Engineer: The target is a DDE family transposase from Nitrosomonas: MLNTCVLNAIKFRYILMDNWFASQENFEFILKKKKHFIAALKDNRLVALSREDKKQGRFVRISELGLTDKQAVRGWLRGFEQEVLLVRQIFTNKDGSTGWLNLVCSDLTCDGEYAATIYQKWWKVEEFHKSPKSNAGLRNRQPVR

The starting antibody Fv, numbered sequentially along each chain: VH: QVQLLESGAELARPGASVKLSCKASGYRFAYNWMQWVRQRPGQGLEWIGAIYPESGSTRYSQKFKGKATLTADTSSSTASMQLSSLASEDSAVYYCARLQNNEGYWGQGTSVTVSS VL: DIQMTQSPSSLSASLGGKVTITCKANQDIRKQVAWYQHKPGKGPRLLIYYSRILSSGISSRFSGSGSGRDYSFSISNLEPEDAATYYCLQYYNKLLTFGGGTKLEIK

Computed backbone of the complex, before any changes:
């Protein structure tokens, strides 16, 4: 059964970040440590869908890819050499409105549904450990150490 | 390297059922959708459905709901498709495939022949 | 289910020429279109995805374009090995749909 053992192995393999910590430097540090990352990205983060587009400086905003919920595509972040998995996650807020996250995952062996699931399980655990005061402001995410 | 090895050819009578299998290697089988596609003689490719092996979650083309049943066994890295209530129009080559993440890996195809 | 109308169903062309095949979806599929080559006795081969991106190792003689509902695929400088059946595939909503196919003959 996919339980605590699998989730623990997933946490061991992946460093999870919000958009505040989703810098090229942090990504490179994580890969140097032989880990993968899953990070949230701002809507305006620039991406290329082919190596040729990257070489020619043809970038688009990740929000403009038109990805549906948990759909993924391989691509490149501007300024980052490794091919990554770009994923959109769409969710419904408690008030019935639609929200989304743009995710990037360094592990090309998984699909968007897996990457999104890992990210949301981390987010749920983080909310469990938050103090009441930290929930009053911006969402906090653990920085990569 | 990704490899999808399908089961052997099947010969069946109308009304019977067959179960086709697809053994995967070279990737994490449990965490990737497996697709099934058929091609009838002289016809184009038709998508049947997909399964996510870890959860058993399935999606089916409307045409194949009630005809095809998809399962997966993560311990053996094997996806299976059962075709029920076979009719002559179900005679085809059936493929398993990985079509996500902009990949196109296909099994060799399994021939199913339905004849009276 | 999303419908994909592919045309023409067959065509014939000369070596060194160029051909164009189209697919029209019955709704906006946001460039989530792939193009496959299928030869008898072989599995289908992915050529193009996301409407325009060449799959790894695919010749730049193949190209794709389009958005919304309307998509095109072209082969330039035709070679004898290009004789095959070609399919579009939409993958927008995880309920995949192939076009009807286009059989290309090289004269």

Analyst: All structures here are computed rather than measured, as is every judgment of whether binding rises, falls or holds.

Engineer: Is light-chain R30N with L95P an upgrade?

Analyst: No, a predicted downgrade. R30, in CDR-L1, rests against target G66, while L95 has no steady contact. The variant has no reliable pose, so neither mutation can be singled out.

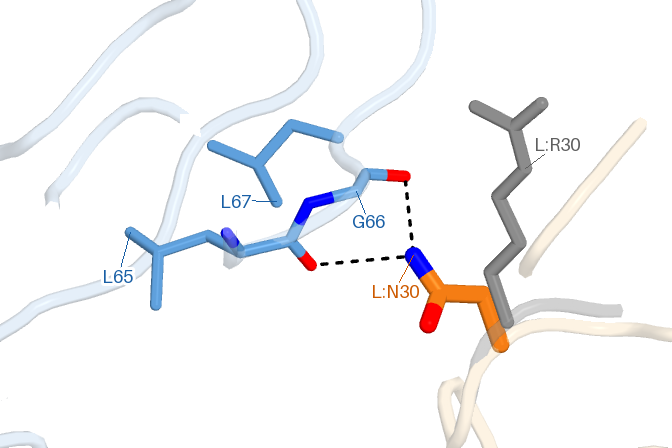
Light-chain R30N near target L65, G66 and L67, with the old side chain gray, the new orange and target residues blue. In every panel, a dashed line is a polar contact in that particular model; the description keeps to bonds found in a majority of the models.

Engineer: Does heavy-chain Y52H leave the target bound more firmly than the running best does?

Analyst: No, less firmly, as modelled. This CDR-H2 tyrosine only grazes target D111 and Y114, yet histidine leaves the pose uncertain. The larger ring may matter more than those contacts suggest.

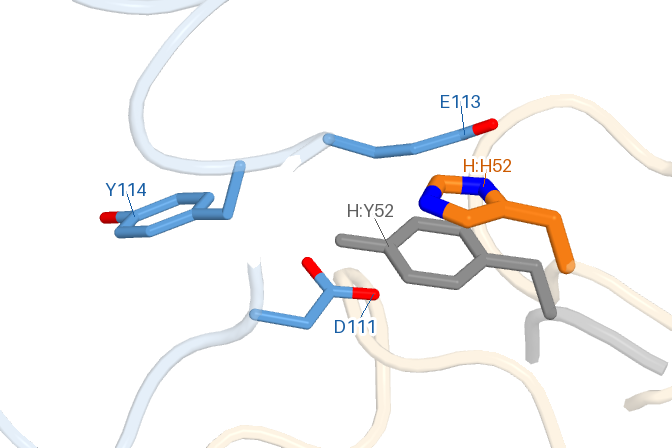
Heavy-chain Y52H near target D111, E113 and Y114.

Engineer: Is heavy-chain Y52G with light-chain R52V likely to hurt?

Analyst: Yes, it likely hurts badly. Glycine removes that same ring, and valine cannot keep the salt bridge from CDR-L2 to target D53. Either loss might explain why no convincing pose emerges.

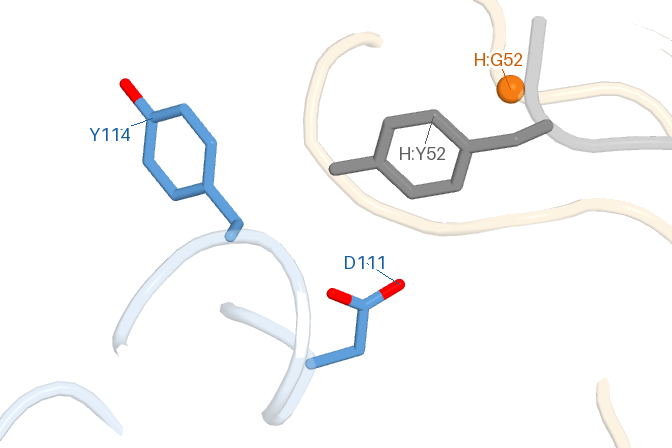
Heavy-chain Y52G near target D111 and Y114.

Engineer: Your verdict on heavy-chain E54D with light-chain R30H and Y49L: help, hindrance or neither?

Analyst: A major predicted hindrance. E54 has no stable contact, R30 meets target G66, and framework Y49 brushes target L49 and V73. These light contacts don't explain the loss of a dependable pose.

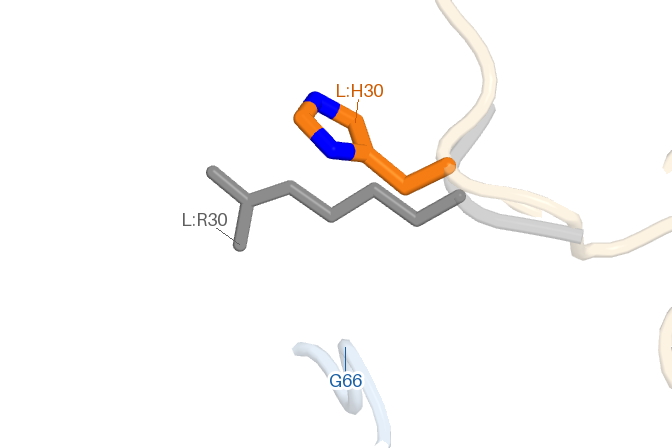
Light-chain R30H near target G66.

Engineer: How do heavy-chain Y31G, W33L and E54F look for binding?

Analyst: Poor; predicted binding deteriorates sharply, with no trustworthy pose. In CDR-H1, Y31 lies against target Y114, and W33 packs and hydrogen-bonds with target E113. Losing both rings is a plausible cause, though E54F may contribute.

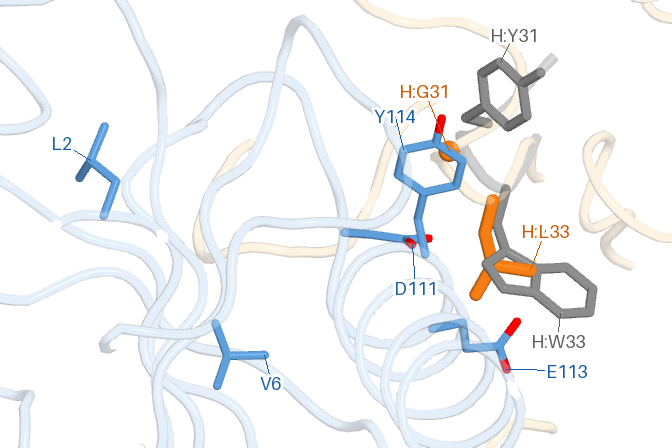
Heavy-chain Y31G and W33L near target D111, E113 and Y114.

Engineer: Do heavy-chain Y31F and E54L with light-chain Y50L strengthen or weaken the complex?

Analyst: They weaken it greatly in the prediction, leaving the pose unresolved. Y50, in CDR-L2, covers target L49 and L65 and hydrogen-bonds to the latter's backbone. Leucine lacks both ring and hydroxyl, but its effect isn't isolated.

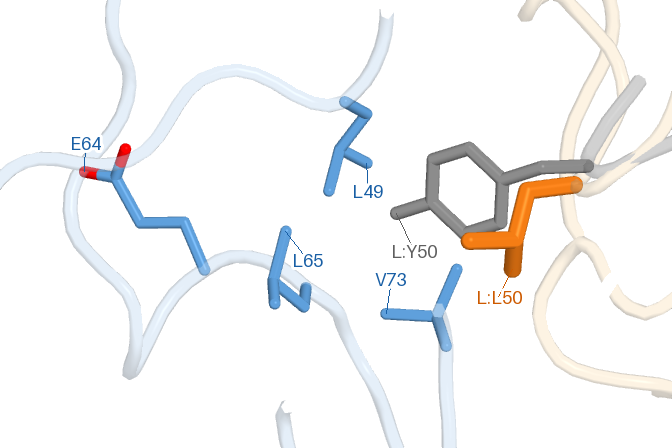
Light-chain Y50L near target L49, E64, L65 and V73.

Engineer: Is light-chain Y91V an upgrade?

Analyst: Yes, a predicted upgrade, and the new running best. This CDR-L3 position hydrogen-bonds to target Q71 through its backbone, so valine keeps the bond. Heavy-chain N101 gains packing against target V73, suggesting that less bulk lets neighboring loops settle.

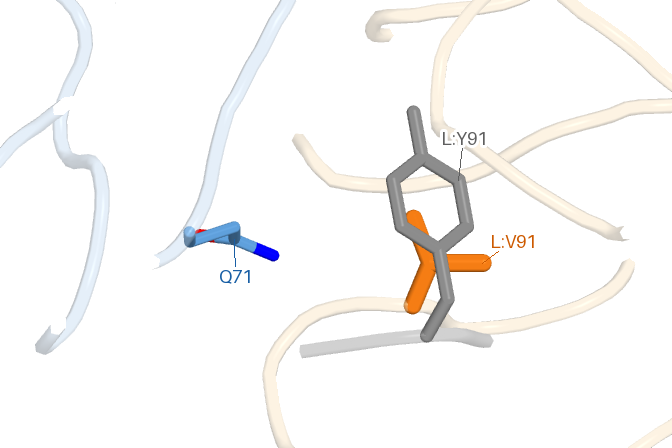
Light-chain Y91V near target Q71.

Engineer: Do heavy-chain Y31H and N101I with light-chain R52Y hold the target more firmly than the running best?

Analyst: Yes, more firmly in the model, and all three carry forward. In CDR-H3, I101 gives up a hydrogen bond to target A72's backbone but packs against target Q71 as well as V73, whose nonpolar side chain should suit isoleucine. H31 still meets target Y114, and light-chain Y52 replaces the salt bridge to target D53 with a hydrogen bond. The credit can't be divided.

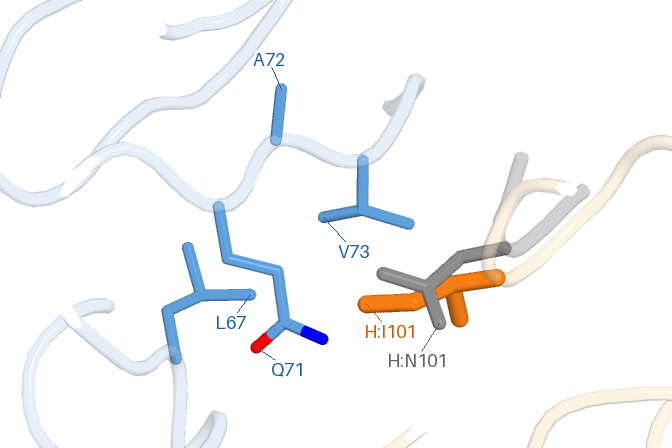
Heavy-chain N101I near target L67, Q71, A72 and V73.

Engineer: Is light-chain Q32F likely to hurt the interaction?

Analyst: Yes, it likely does. Glutamine in CDR-L1 hydrogen-bonds to target Q71 and the backbone of target G66. Phenylalanine instead lies across target L65, G66 and L67, and that packing apparently cannot repay the lost bonds.

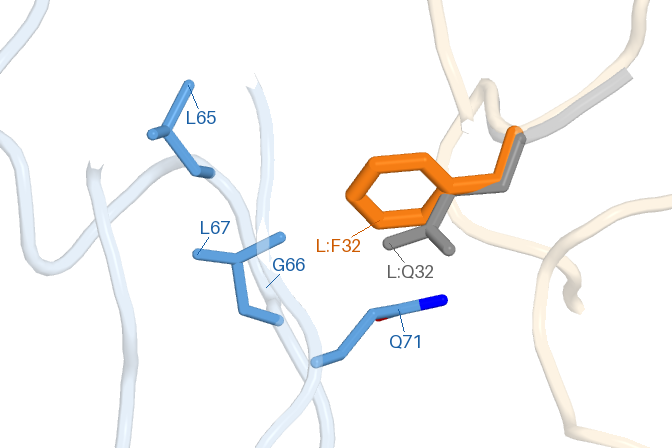
Light-chain Q32F near target L65, G66, L67 and Q71.

Engineer: What is your verdict on heavy-chain N32R with light-chain Y49V?

Analyst: A large hindrance is predicted, with no credible pose. N32 sits against target D111, and Y49 now hydrogen-bonds to target L49's backbone. Arginine may be too bulky despite the nearby acid, and valine cannot offer a hydroxyl.

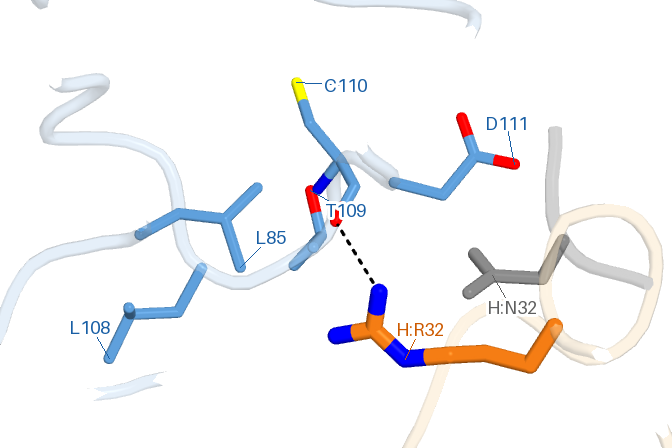
Heavy-chain N32R near target T109, C110 and D111.

Engineer: How does light-chain Y92H look?

Analyst: Unremarkable, with predicted binding about unchanged. Tyrosine's packing against target T68 gives way to a hydrogen bond from the binder's backbone to that residue, apparently an even trade. The running best keeps Y92.

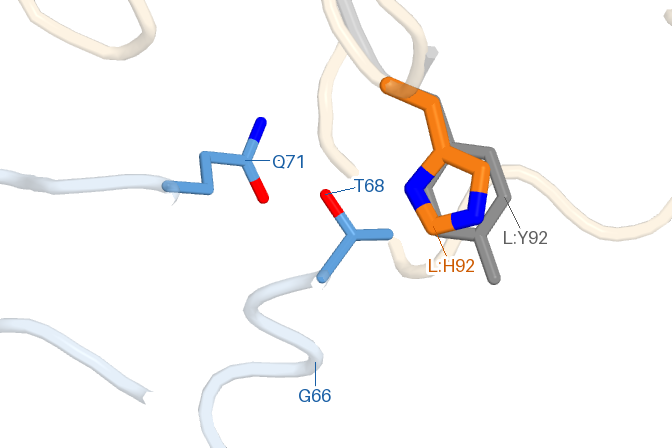
Light-chain Y92H near target G66, T68 and Q71.

Engineer: Do light-chain R30F and N93S strengthen or weaken the complex?

Analyst: They strengthen it, as computed, and join the running best. F30 meets target G66 as arginine did, and a flat ring may suit that exposed backbone. Position 93 has no steady contact either way, though neighboring K94 gains a hydrogen bond to target D69's backbone. Either mutation could be responsible.

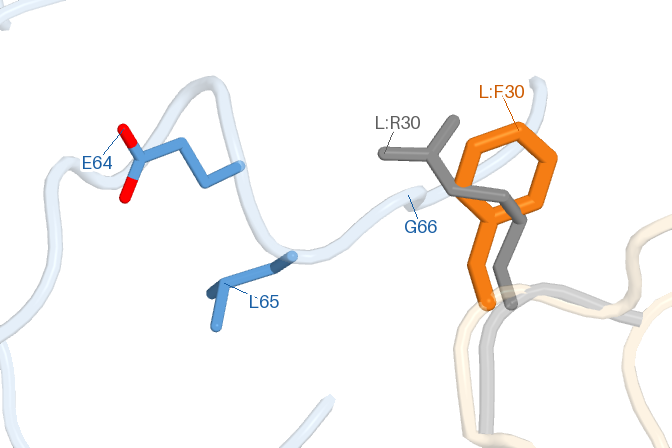
Light-chain R30F near target E64, L65 and G66.

Engineer: Is light-chain F30Q with Y49L and Y50F an upgrade?

Analyst: No, a steep predicted downgrade. F30 lies on target G66, while Y50 packs against target L49 and Y49 skims it. Losing two rings and Y50's hydroxyl leaves no reliable pose to show which matters.

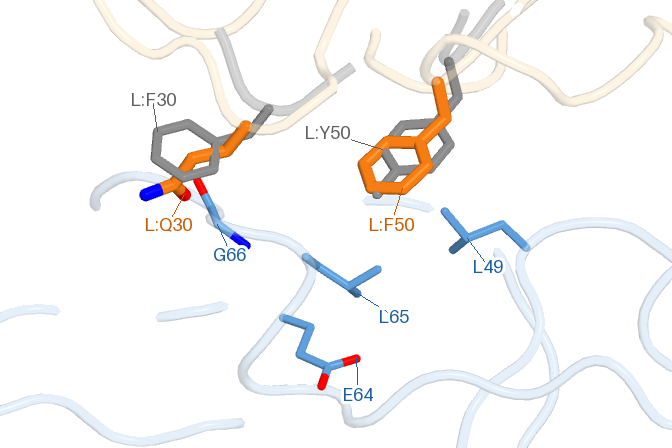
Light-chain Y50F and F30Q near target L49, E64, L65 and G66.

Engineer: With heavy-chain R28Y and light-chain F30Y, is the target bound more firmly?

Analyst: No, less firmly, by prediction. Y30 keeps the contact with target G66. In CDR-H1, Y28 packs against target T109, C110 and Y114 but loses arginine's salt bridge to target D107. That loss may outweigh relief from the nearby positive charge of target R13.

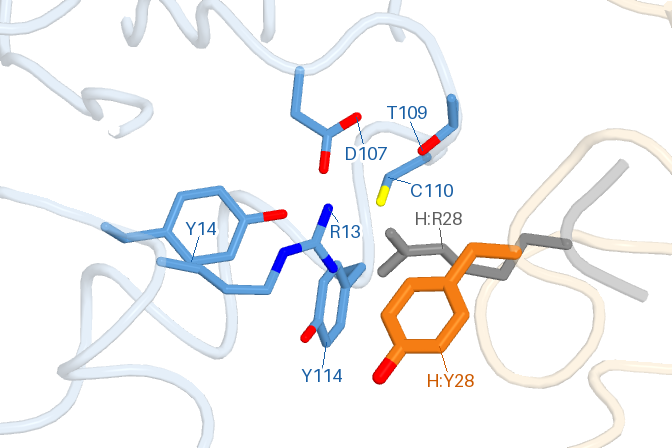
Heavy-chain R28Y near target R13, D107, T109, C110 and Y114.

Engineer: Are heavy-chain Y52K and E103Q with light-chain V91E likely to hurt?

Analyst: Yes, probably severely. K52 forms salt bridges with target D111 and E113, but sacrifices the packing and hydrogen bond that tyrosine now provides there. Q103, in CDR-H3, loses the salt bridge to target R74. E91 keeps the backbone bond to target Q71 while adding a possibly awkward charge. New charge pairs evidently need not mean a better design.

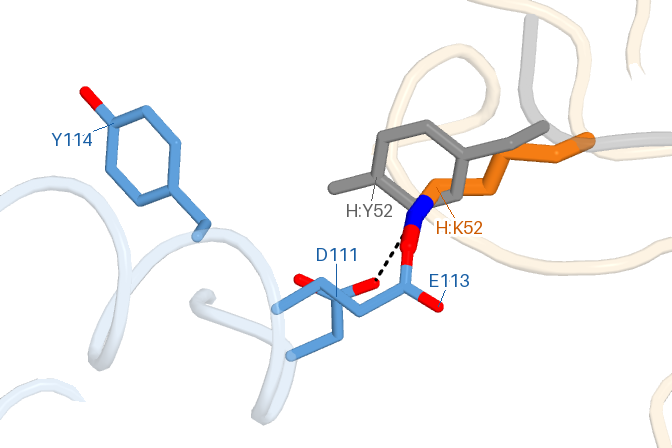
Heavy-chain Y52K near target D111, E113 and Y114.

Engineer: Heavy-chain R28P with light-chain Y52H: help, hindrance or neither?

Analyst: A serious hindrance in the model. Proline only packs against target T109, losing the hydrogen bond there, the salt bridge to target D107 and contact with target Y114. The shorter H52 no longer holds target D53. Both losses probably count.

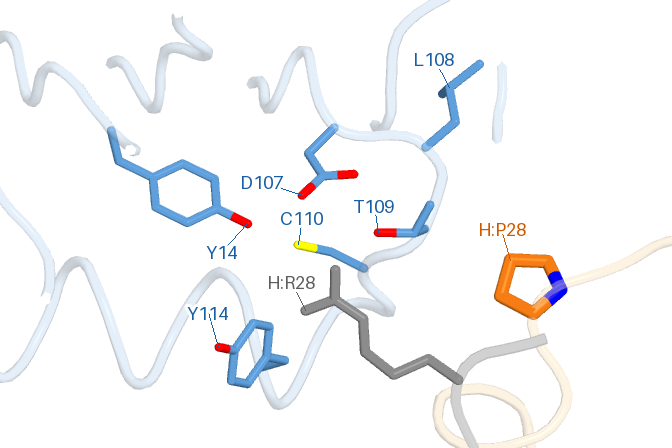
Heavy-chain R28P near target D107, T109 and Y114.

Engineer: How do light-chain F30N and Q32N look?

Analyst: Unremarkable: predicted binding holds about level, though the pose shifts. N30 moves from target G66 to E64. N32 loses target Q71 but hydrogen-bonds to the backbone of target E64 and G66, while heavy-chain R28 swaps its salt bridge from target D107 to D111. These exchanges seem to cancel, and the running best stands.

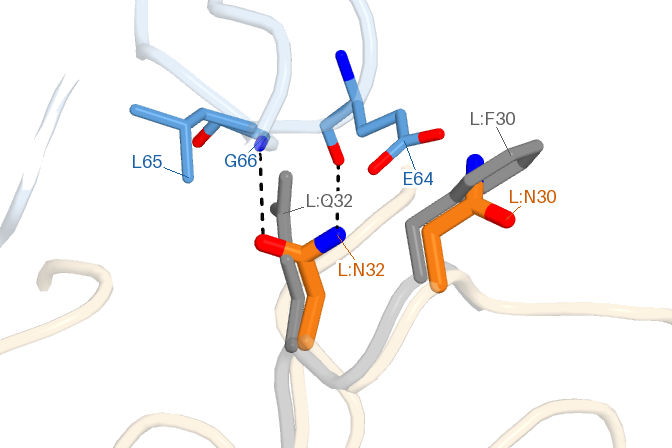
Light-chain Q32N and F30N near target E64, L65 and G66, with the old binder overlaid on the new pose.

Engineer: Which design is best overall?

Analyst: The one carrying heavy-chain Y31H and N101I with light-chain R30F, R52Y, Y91V and N93S. It is predicted to bind far better than the start, with a confidently modelled interface.

Its sequence: VH: QVQLLESGAELARPGASVKLSCKASGYRFAHNWMQWVRQRPGQGLEWIGAIYPESGSTRYSQKFKGKATLTADTSSSTASMQLSSLASEDSAVYYCARLQINEGYWGQGTSVTVSS VL: DIQMTQSPSSLSASLGGKVTITCKANQDIFKQVAWYQHKPGKGPRLLIYYSYILSSGISSRFSGSGSGRDYSFSISNLEPEDAATYYCLQVYSKLLTFGGGTKLEIK

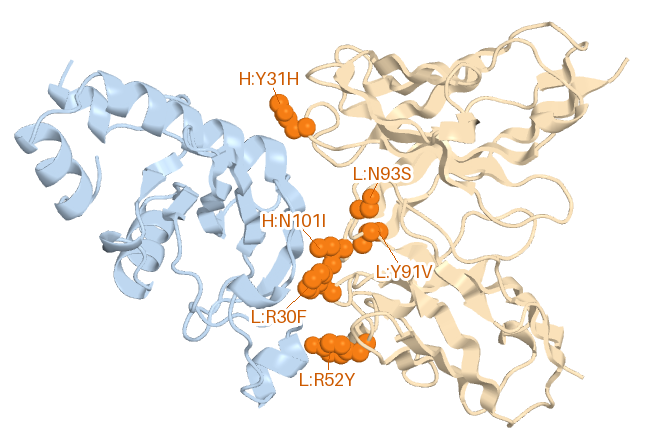
The final complex, with the target pale blue, the binder pale orange and mutated side chains as orange spheres.

Engineer: What does this target want from a binder?

Analyst: On the heavy chain, the predictions favor rings at H31, W33 and Y52 against the target's D111 to Y114 stretch, and nonpolar I101 against target V73. They also favor complementary charges, with R28 facing target D107 and E103 facing target R74.

On the light chain, they favor a hydrogen-bonding amide at 32, compact valine at 91, and tyrosines at 50 and 52 beside target L49 and D53. Phenylalanine at 30 fits over target G66, though asparagine serves when paired with N32, and 92 tolerates histidine.

They argue against replacing heavy-chain Y52 or trading the hydrogen bonds of light-chain Q32 for bulk. Variants replacing heavy-chain R28 or light-chain Y49 or Y50 also fare worse, though always alongside other mutations, so those cautions are less certain.